A two-helix minibinder against a uracil-DNA glycosylase superfamily protein

A methionine lay in the middle of the site, a flexible, oily side chain with a small alanine beside it and charged residues farther out. It belonged to the target, a uracil-DNA glycosylase superfamily protein from Eubacteriales, or possibly one domain of that protein. All structures and outcomes described here were computed, and none came from a binding experiment.

Target sequence: MKGLPDYLAHGLKILFVGYNPGERSAVLGHHFAGRGNQFWRLLYEAGLTPRLYDPTEDGMLKELGYGLTNLVPRPSKSSSDLSTAEMREGALELRIKVTRYKPAIVCFLGKEVYRRFAGISAKSGLSYGPVEGADVTQGVLAFVAPNPSGRSTILYADKLAVFIQLQTMVKAQKLRKDKSKALG

Starting binder, 92 residues: EDDDDDDERRDERRRNIDFLIFLIEFMILNLRNIIRVRRMMRSPDRSGRRNRNLRRILPFLIRQFFRNMRRVSRAIRRMYRSSRRDRGDRSD

Structure prediction before any mutation:
């Protein structure tokens, strides 16, 4: 089964990182196209996009400064189908992508995506939101968001609250850059 | 040739200031969201659906605000300790 294209560029405001493509998304060739997936509605209702995008419009997010990738490129029915070796290799590849493109924020779509990337234990406490003291690389901030899958037991309103925090973080980053430019 | 060391120190100081500005702006915007949500909850809501959703979101925004305050405090303390070491302060 063929993976999904990455949408990467320099100057991204946010690089969104999923775990791996679901089977329906891979068949359709578009990110977050699974039935019941809440990604596109969460973006719109949090104020990250000006309208509700359809999954076929995933390539258009670059025009807003948003990129899309996955920790592991191989599609599967469940992330539990992924081997430890695949996840380790994916984490290394993601670090290379982030180092090259240096997005302002990397948004990990699920606590487990971040844990696998960072090499930290499932027992470690982890909160949604900005990750303190841990730049992905110098100048690149990390943010942990809920998995947008409809299978998640997290209520939609709770997911939306976190995506609103992401929108707030994007605004804060823009204001910081604007003030830095004026001072400099 | 100390030019590279001076440039590196100057760049690090700038990055630390930029990060602190970011944390402060993030905290302020978070507080503005809390205020806005509380104001919306006081407005009439015929169906009740909006206020139920806002009541669900508000505790998370409040927890995030206090978490952000602690981040600002820690960032300031780190900069203060770094400044003392650069001056060669050796007192225990």
């Amino acid at each position: 089964m063929k993976g999904l294209p990455d949408y990467l560029a320099h100057g991204l405001k946010i690089l969104f990182v999923g775990y791996n493509p679901g089977e329906r998304s891979a068949v359709l060739g578009h990110h977050f196209a699974g039935r019941g997936n809440q990604f596109w509605r969460l973006l719109y209702e949090a104020g990250l996009t000006p309208r509700l995008y359809d999954p076929t419009e995933d390539g258009m997010l670059k025009e807003l400064g948003y990129g899309l990738t996955n920790l592991v490129p191989r599609p599967s029915k469940s992330s539990s189908d992924l081997s430890t070796a695949e996840m380790r290799e994916g984490a290394l590849e993601l670090r290379i992508k982030v180092t090259r493109y240096k997005p302002a924020i990397v948004c990990f779509l699920g606590k487990e995506v971040y844990r696998r990337f960072a090499g930290i234990s499932a027992k470690s406490g982890l909160s949604y939101g900005p990750v303190e003291g841990a730049d992905v690389t110098q100048g690149v901030l990390a943010f942990v968001a809920p998995n947008p899958s409809g299978r998640s037991t997290i209520l939609y309103a709770d997911k939306l609250a976190v995506f609103i925090q992401l929108q707030t973080m994007v605004k804060a980053q823009k204001l910081r850059k604007d003030k830095s430019k004026a001072l400099g | 040739e100390d030019d590279d060391d001076d440039d590196e120190r100057r760049d690090e100081r700038r990055r630390n200031i930029d990060f602190l500005i970011f944390l402060i702006e993030f905290m302020i915007l978070n507080l503005r969201n809390i205020i806005r949500v509380r104001r919306m909850m006081r407005s009439p809501d015929r169906s009740g659906r909006r206020n139920r959703n806002l009541r669900r979101i508000l505790p998370f925004l409040i927890r995030q605000f206090f978490r952000n305050m602690r981040r600002v405090s820690r960032a300031i303390r780190r900069m203060y300790r770094s400044s003392r070491r650069d001056r060669g302060d050796r007192s225990d």

That methionine was M169, part of a helical stretch running from A157 to K179, with the strand residue L141 and the loop residues P130 and E132 nearby. The binder laid two helices against this surface. In each round, edits were made to the best design so far, the incumbent, and the variant was compared with it. Edited positions always belong to the binder, and the partners named for them belong to the target.

Round 1 tried F22→M/F60→Y/Q64→R. On the binder's first helix, F22 had rested against L141, M169, A172, Q173 and R176. On the second, F60 had covered A161, V162 and Q165, and Q64 had leaned on Q165. The variant ranked worse than the starting design, which stayed in place. It had no reliable pose, so its contacts could not be read. Losing a flat ring, adding a hydroxyl near nonpolar residues or introducing a charge could each have contributed.

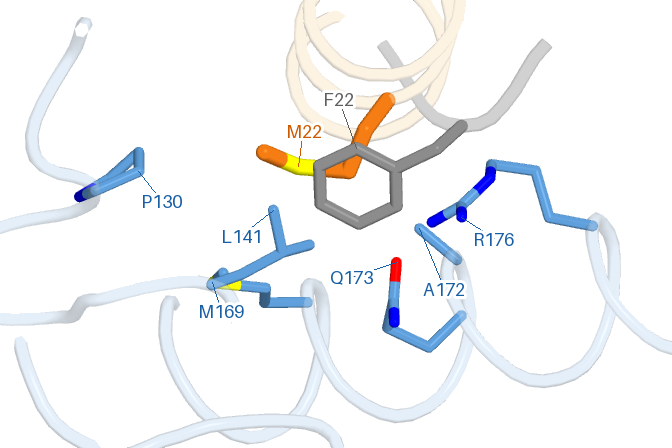
F22→M is shown near target P130, L141, M169, A172, Q173 and R176, with the old side chain gray, the new one orange and the target's residues blue. Throughout, dashed lines are the polar contacts of just the one model drawn; the text goes by what most predictions agree on, which may be fewer bonds.

Round 2 made the single edit F19→R, at a first-helix position where phenylalanine had touched L141. Predicted affinity rose sharply, and the variant became the incumbent. R19 found no consistent partner, and the binder's R74 lost its packing against E132, so the contacts did not explain the gain. Possibly this peripheral position simply suited a side chain that is comfortable in water.

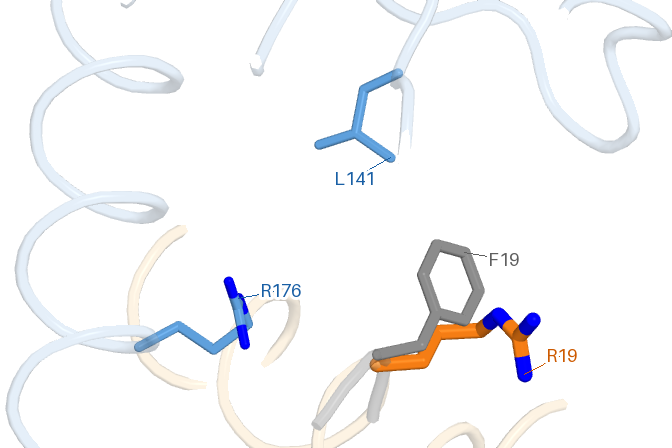
F19→R is shown with target L141 and R176.

Round 3 combined E25→D/I57→F/R74→A. E25, on the first helix, had lain along A172, L175 and K179 and formed a salt bridge with K179. On the second helix, I57 had sat against A161, while R74 only grazed E132. This design scored far below the incumbent and was dropped. No dependable complex emerged. Aspartate keeps glutamate's charge but has less reach and favors helices less, and a ring at 57 may have crowded A161, though neither idea was tested alone.

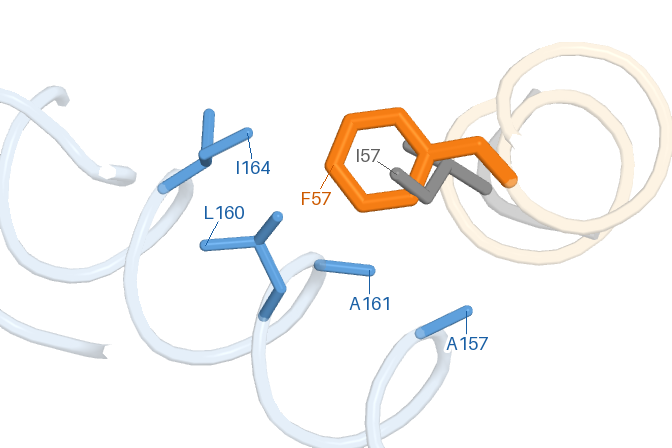
I57→F is shown with target A157, L160, A161 and I164.

Round 4 paired F22→D/Q64→L, replacing the ring beside M169 and A172 and the amide that leaned on Q165. The variant was predicted to bind much worse and was set aside. Its placement on the target was uncertain. Burying a carboxylate against nonpolar groups costs it its surrounding water, which made D22 a reasonable suspect, but L64 could have shared the blame.

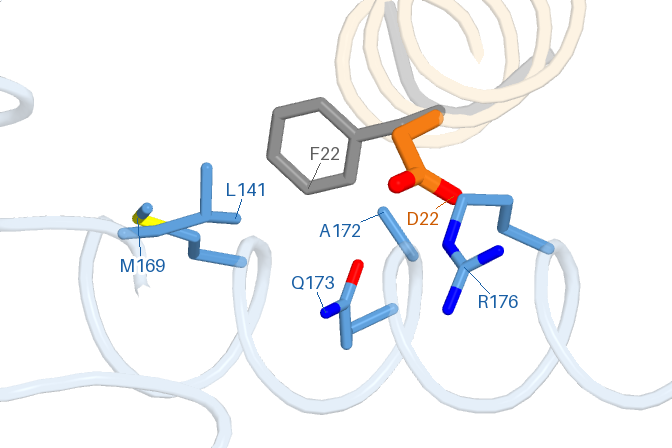
F22→D is shown with target L141, M169, A172, Q173 and R176, the variant overlaid on the earlier design's pose.

In round 5 the edits were F26→L/I57→L. F26, one helical turn beyond F22, had contacted P130, Q165, T168, M169 and A172, and I57 had contacted A161. Predicted affinity fell steeply, leaving the incumbent unchanged. The model could not settle on a pose. Both edits preserved hydrophobic character, so shape probably mattered. Leucine may have been too small to span the gap between the target's loop and helix as F26 had, although the two edits could not be separated here.

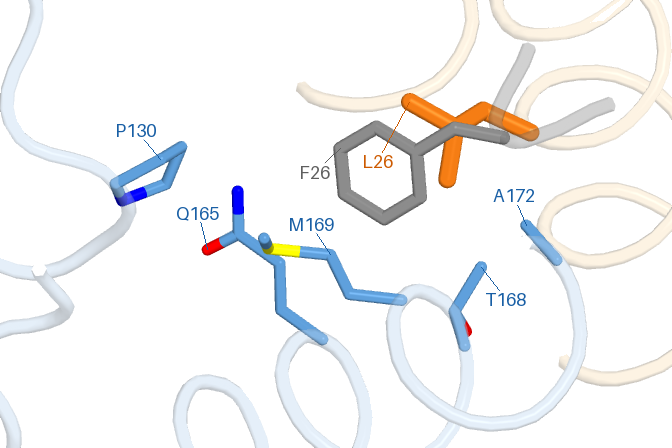
F26→L is shown with target P130, Q165, T168, M169 and A172.

Round 6 tested N33→P/R74→A. N33, farther along the first helix, had hydrogen-bonded to T168, and R74 had only brushed E132. The pair ranked far worse and was discarded. No trustworthy pose was available to inspect. Proline cannot make asparagine's side-chain hydrogen bond and also lacks the backbone NH that a helix relies on, so it was the likelier cause.

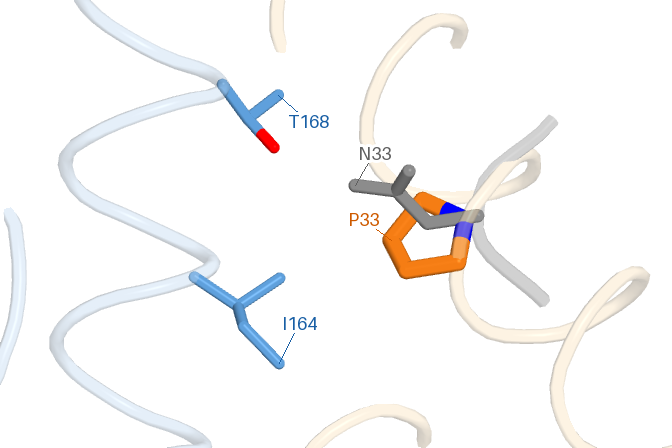
N33→P is shown with target I164 and T168.

Round 7 made only F22→L, at the ring lying among L141, M169, A172, Q173 and R176. It scored far below the incumbent, and phenylalanine stayed. The variant had no well-defined position on the target. Because this edit stood alone, it showed that being hydrophobic was not sufficient at 22. The broad face of the ring probably covered surface that a branched side chain could not.

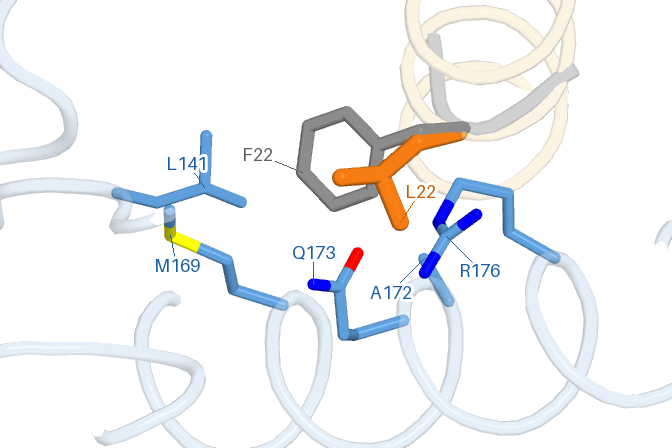
F22→L is shown with target L141, M169, A172, Q173 and R176, the variant overlaid on the earlier design's pose.

Round 8 likewise changed one residue, F26→V, where the ring had reached from P130 to Q165, T168, M169 and A172. The design was predicted to bind far worse and was not kept. Again no credible pose resulted. Valine is short and branches next to the backbone, so it probably left a gap and weakened the helix too. Too little reach would also fit the earlier variant carrying L26.

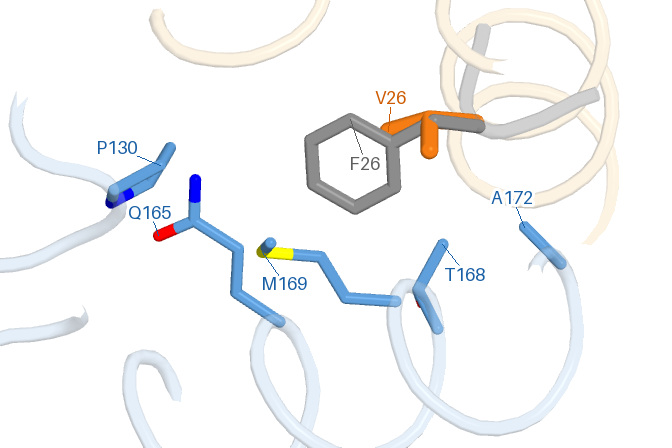
F26→V is shown with target P130, Q165, T168, M169 and A172.

Round 9 introduced M41→L/N53→F. M41, on the first helix, had no regular contact with the target, and N53, on the second, had touched A157. The variant ranked far better and took over as the incumbent, with both edits joining R19. L41 still had no regular partner, whereas F53 lay against A157, L160 and I164. The ring seemed to cover a nonpolar patch that the small, polar asparagine had left open. That was the visible explanation, but an effect of L41 on the binder's own fold could not be excluded.

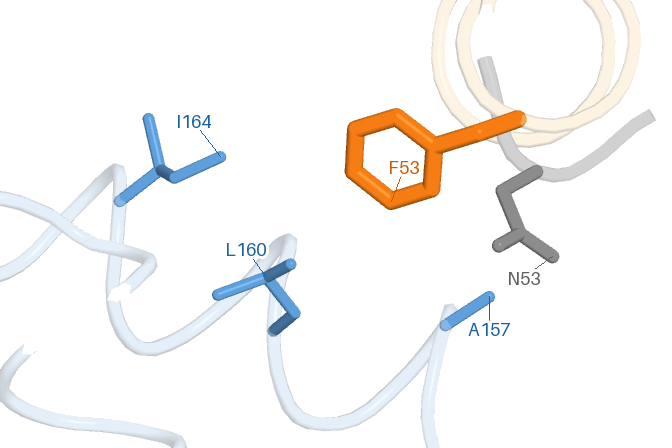
N53→F is shown with target A157, L160 and I164.

Round 10 tried N30→H/N33→V/I57→W. The first-helix asparagines had made hydrogen bonds, N30 to Q165 and N33 to T168, and I57 had rested on A161. Predicted affinity fell a long way, and the incumbent held. The complex was too uncertain to yield contacts. Valine's side chain cannot hydrogen-bond, histidine presents its polar atoms differently from asparagine, and tryptophan may have been too bulky against A161. Any of these could have been responsible.

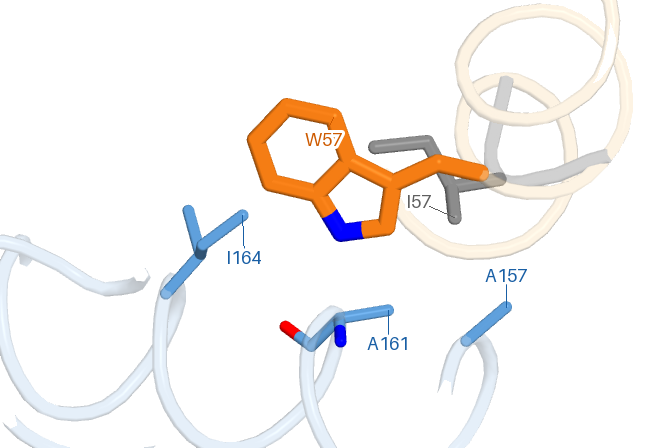
I57→W is shown with target A157, A161 and I164, the variant overlaid on the earlier design's pose.

Round 11 brought together F22→L/F26→V. Both rings had touched M169 and A172, with F22 extending to L141, Q173 and R176, and F26 to P130 and T168. The double edit scored far below the incumbent and was rejected. It gave no convincing pose. The new contacts at F53 apparently could not make up for shrinking both central side chains.

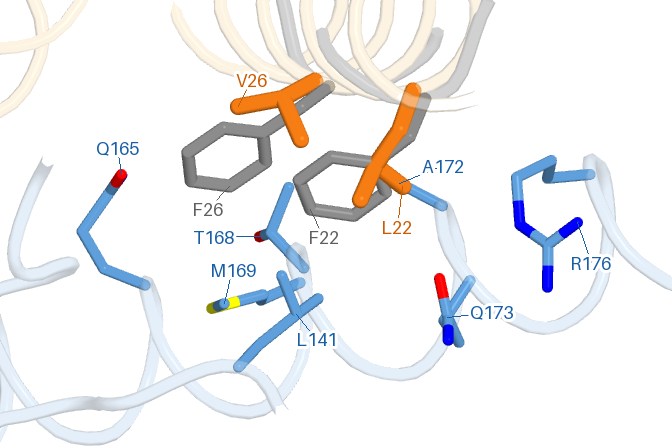
F22→L/F26→V is shown with target L141, Q165, T168, M169, A172, Q173 and R176, the variant overlaid on the earlier design's pose.

Round 12 applied F22→L alone, now in the design carrying L41 and F53, where F22 still touched L141, M169, A172, Q173 and R176. It ranked worse, though less drastically than in round 7, and was not carried forward. This time the pose could be read: L22 kept M169, A172 and Q173 but missed L141 and R176. Elsewhere, F26 traded A172 for Q165, F60 lost V162 and Q165, I57 gained A157, and R19 formed a salt bridge with D135. The smaller side chain seemed to let the whole binder shift, while the round 9 edits may have kept it docked.

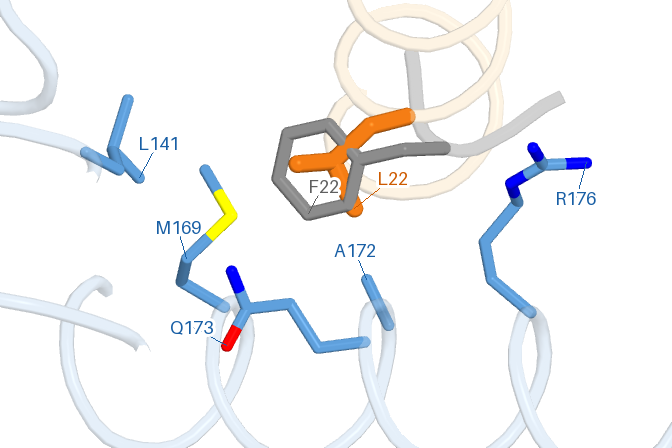
F22→L is shown with target L141, M169, A172, Q173 and R176.

Round 13 consisted of R19→I/F26→V/R71→K. R19 had made only glancing contact with L141, and F26 had sat against P130, T168, M169 and A172. R71, on the second helix, had touched P130 and hydrogen-bonded to its backbone. The variant was predicted to bind much worse, so the incumbent remained. Its docking was unresolved. V26 had already caused a large loss by itself and might have sufficed here, so little could be learned about I19 or K71.

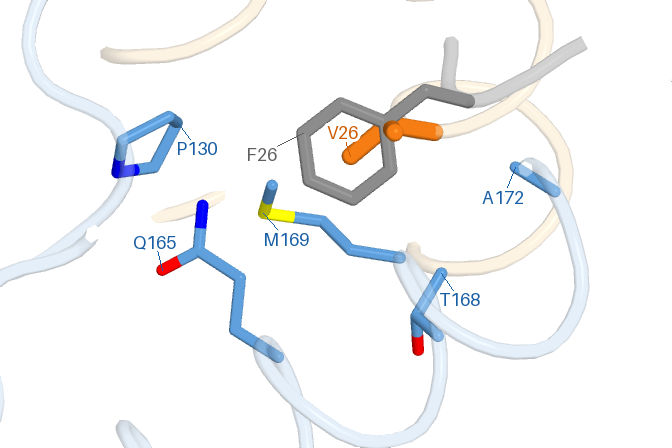
F26→V is shown with target P130, Q165, T168, M169 and A172.

Round 14 made I21→A/I57→L/R71→F. I21, on the first helix, had leaned on R176, I57 had contacted A161, and R71 had held P130 through packing and a backbone hydrogen bond. The design ranked better and became the incumbent with all these edits. A21 still touched R176, L57 reached I164 as well as A161, and F71 lay against E132 instead of P130. In addition, R19 formed a salt bridge with D135, Q64 hydrogen-bonded to Q165, and E25 gained contact with R176 as F22 lost it. Fuller coverage of I164 and alanine's liking for helices were plausible contributors, but no single edit could take the credit. The presence of L57 here also pointed toward L26 as the trouble in round 5.

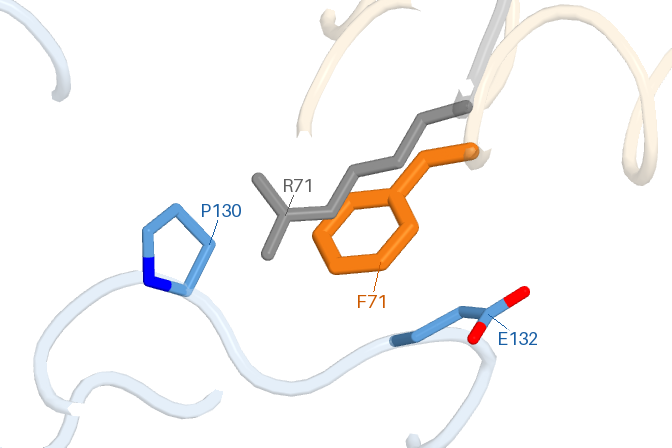
R71→F is shown with target P130 and E132.

Round 15 tested E25→V, where glutamate had lain along A172, L175, R176 and K179 and paired its charge with K179. Predicted affinity was essentially unchanged, and the incumbent kept E25. V25 retained A172 and L175 but lost R176 and K179, salt bridge included. An exposed salt bridge competes with water and often adds little, so nonpolar contact may have been the more useful part of this position.

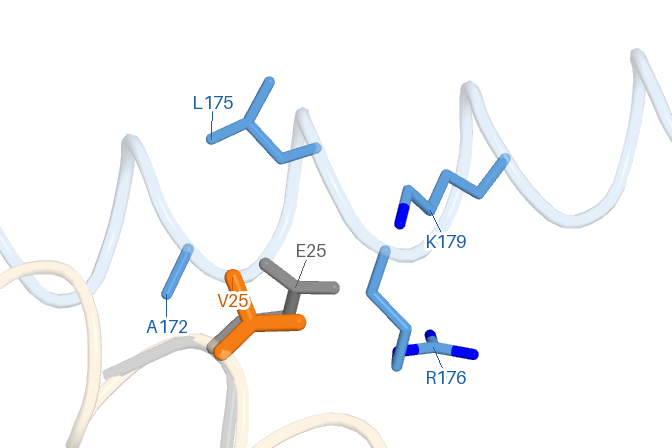
E25→V is shown with target A172, L175, R176 and K179.

The best design overall came from round 14 and carried F19→R/I21→A/M41→L/N53→F/I57→L/R71→F. It ranked far better than the start, and its interface was modelled with confidence.

Final binder: EDDDDDDERRDERRRNIDRLAFLIEFMILNLRNIIRVRRMLRSPDRSGRRNRFLRRLLPFLIRQFFRNMRFVSRAIRRMYRSSRRDRGDRSD

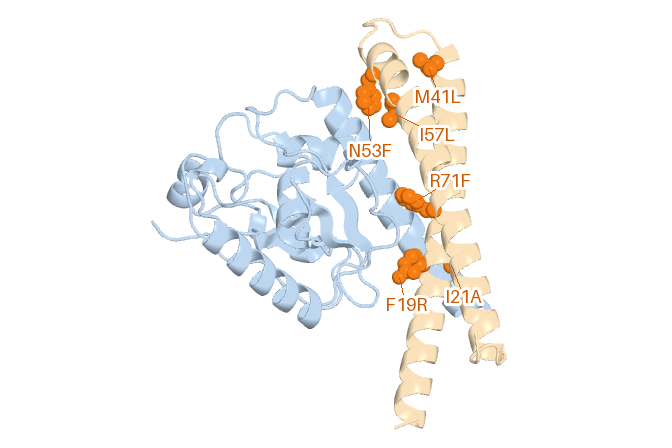
The whole final complex is shown with the target pale blue, the binder pale orange and the side chains that differ from the start as orange spheres.

The predictions favored a binder that covered the target's M169 and A172 with phenylalanines at 22 and 26, the first extending to L141 and the second to P130 and T168. These positions had the firmest evidence, since a smaller hydrophobic residue at either one was enough to lower predicted affinity. A second nonpolar patch, formed by target A157, L160, A161 and I164, appeared to suit phenylalanine at 53 and a medium-sized leucine at 57, although both arrived alongside other edits. The binder's L29 and F60 added packing along the same helical stretch.

Around this core, the favored design kept hydrogen bonds from N30 and Q64 to target Q165 and from N33 to T168, along with salt bridges from D18 to R176, R56 to D158 and R74 to E132. Their individual worth was not established. At the rim, the predictions strongly preferred arginine to phenylalanine at 19, accepted alanine at 21 and phenylalanine at 71, and treated valine and glutamate at 25 about equally. They argued most clearly against shrinking the central rings and, on the weaker evidence of combined edits, against a charge at 22, proline at 33 or a bulky aromatic at 57.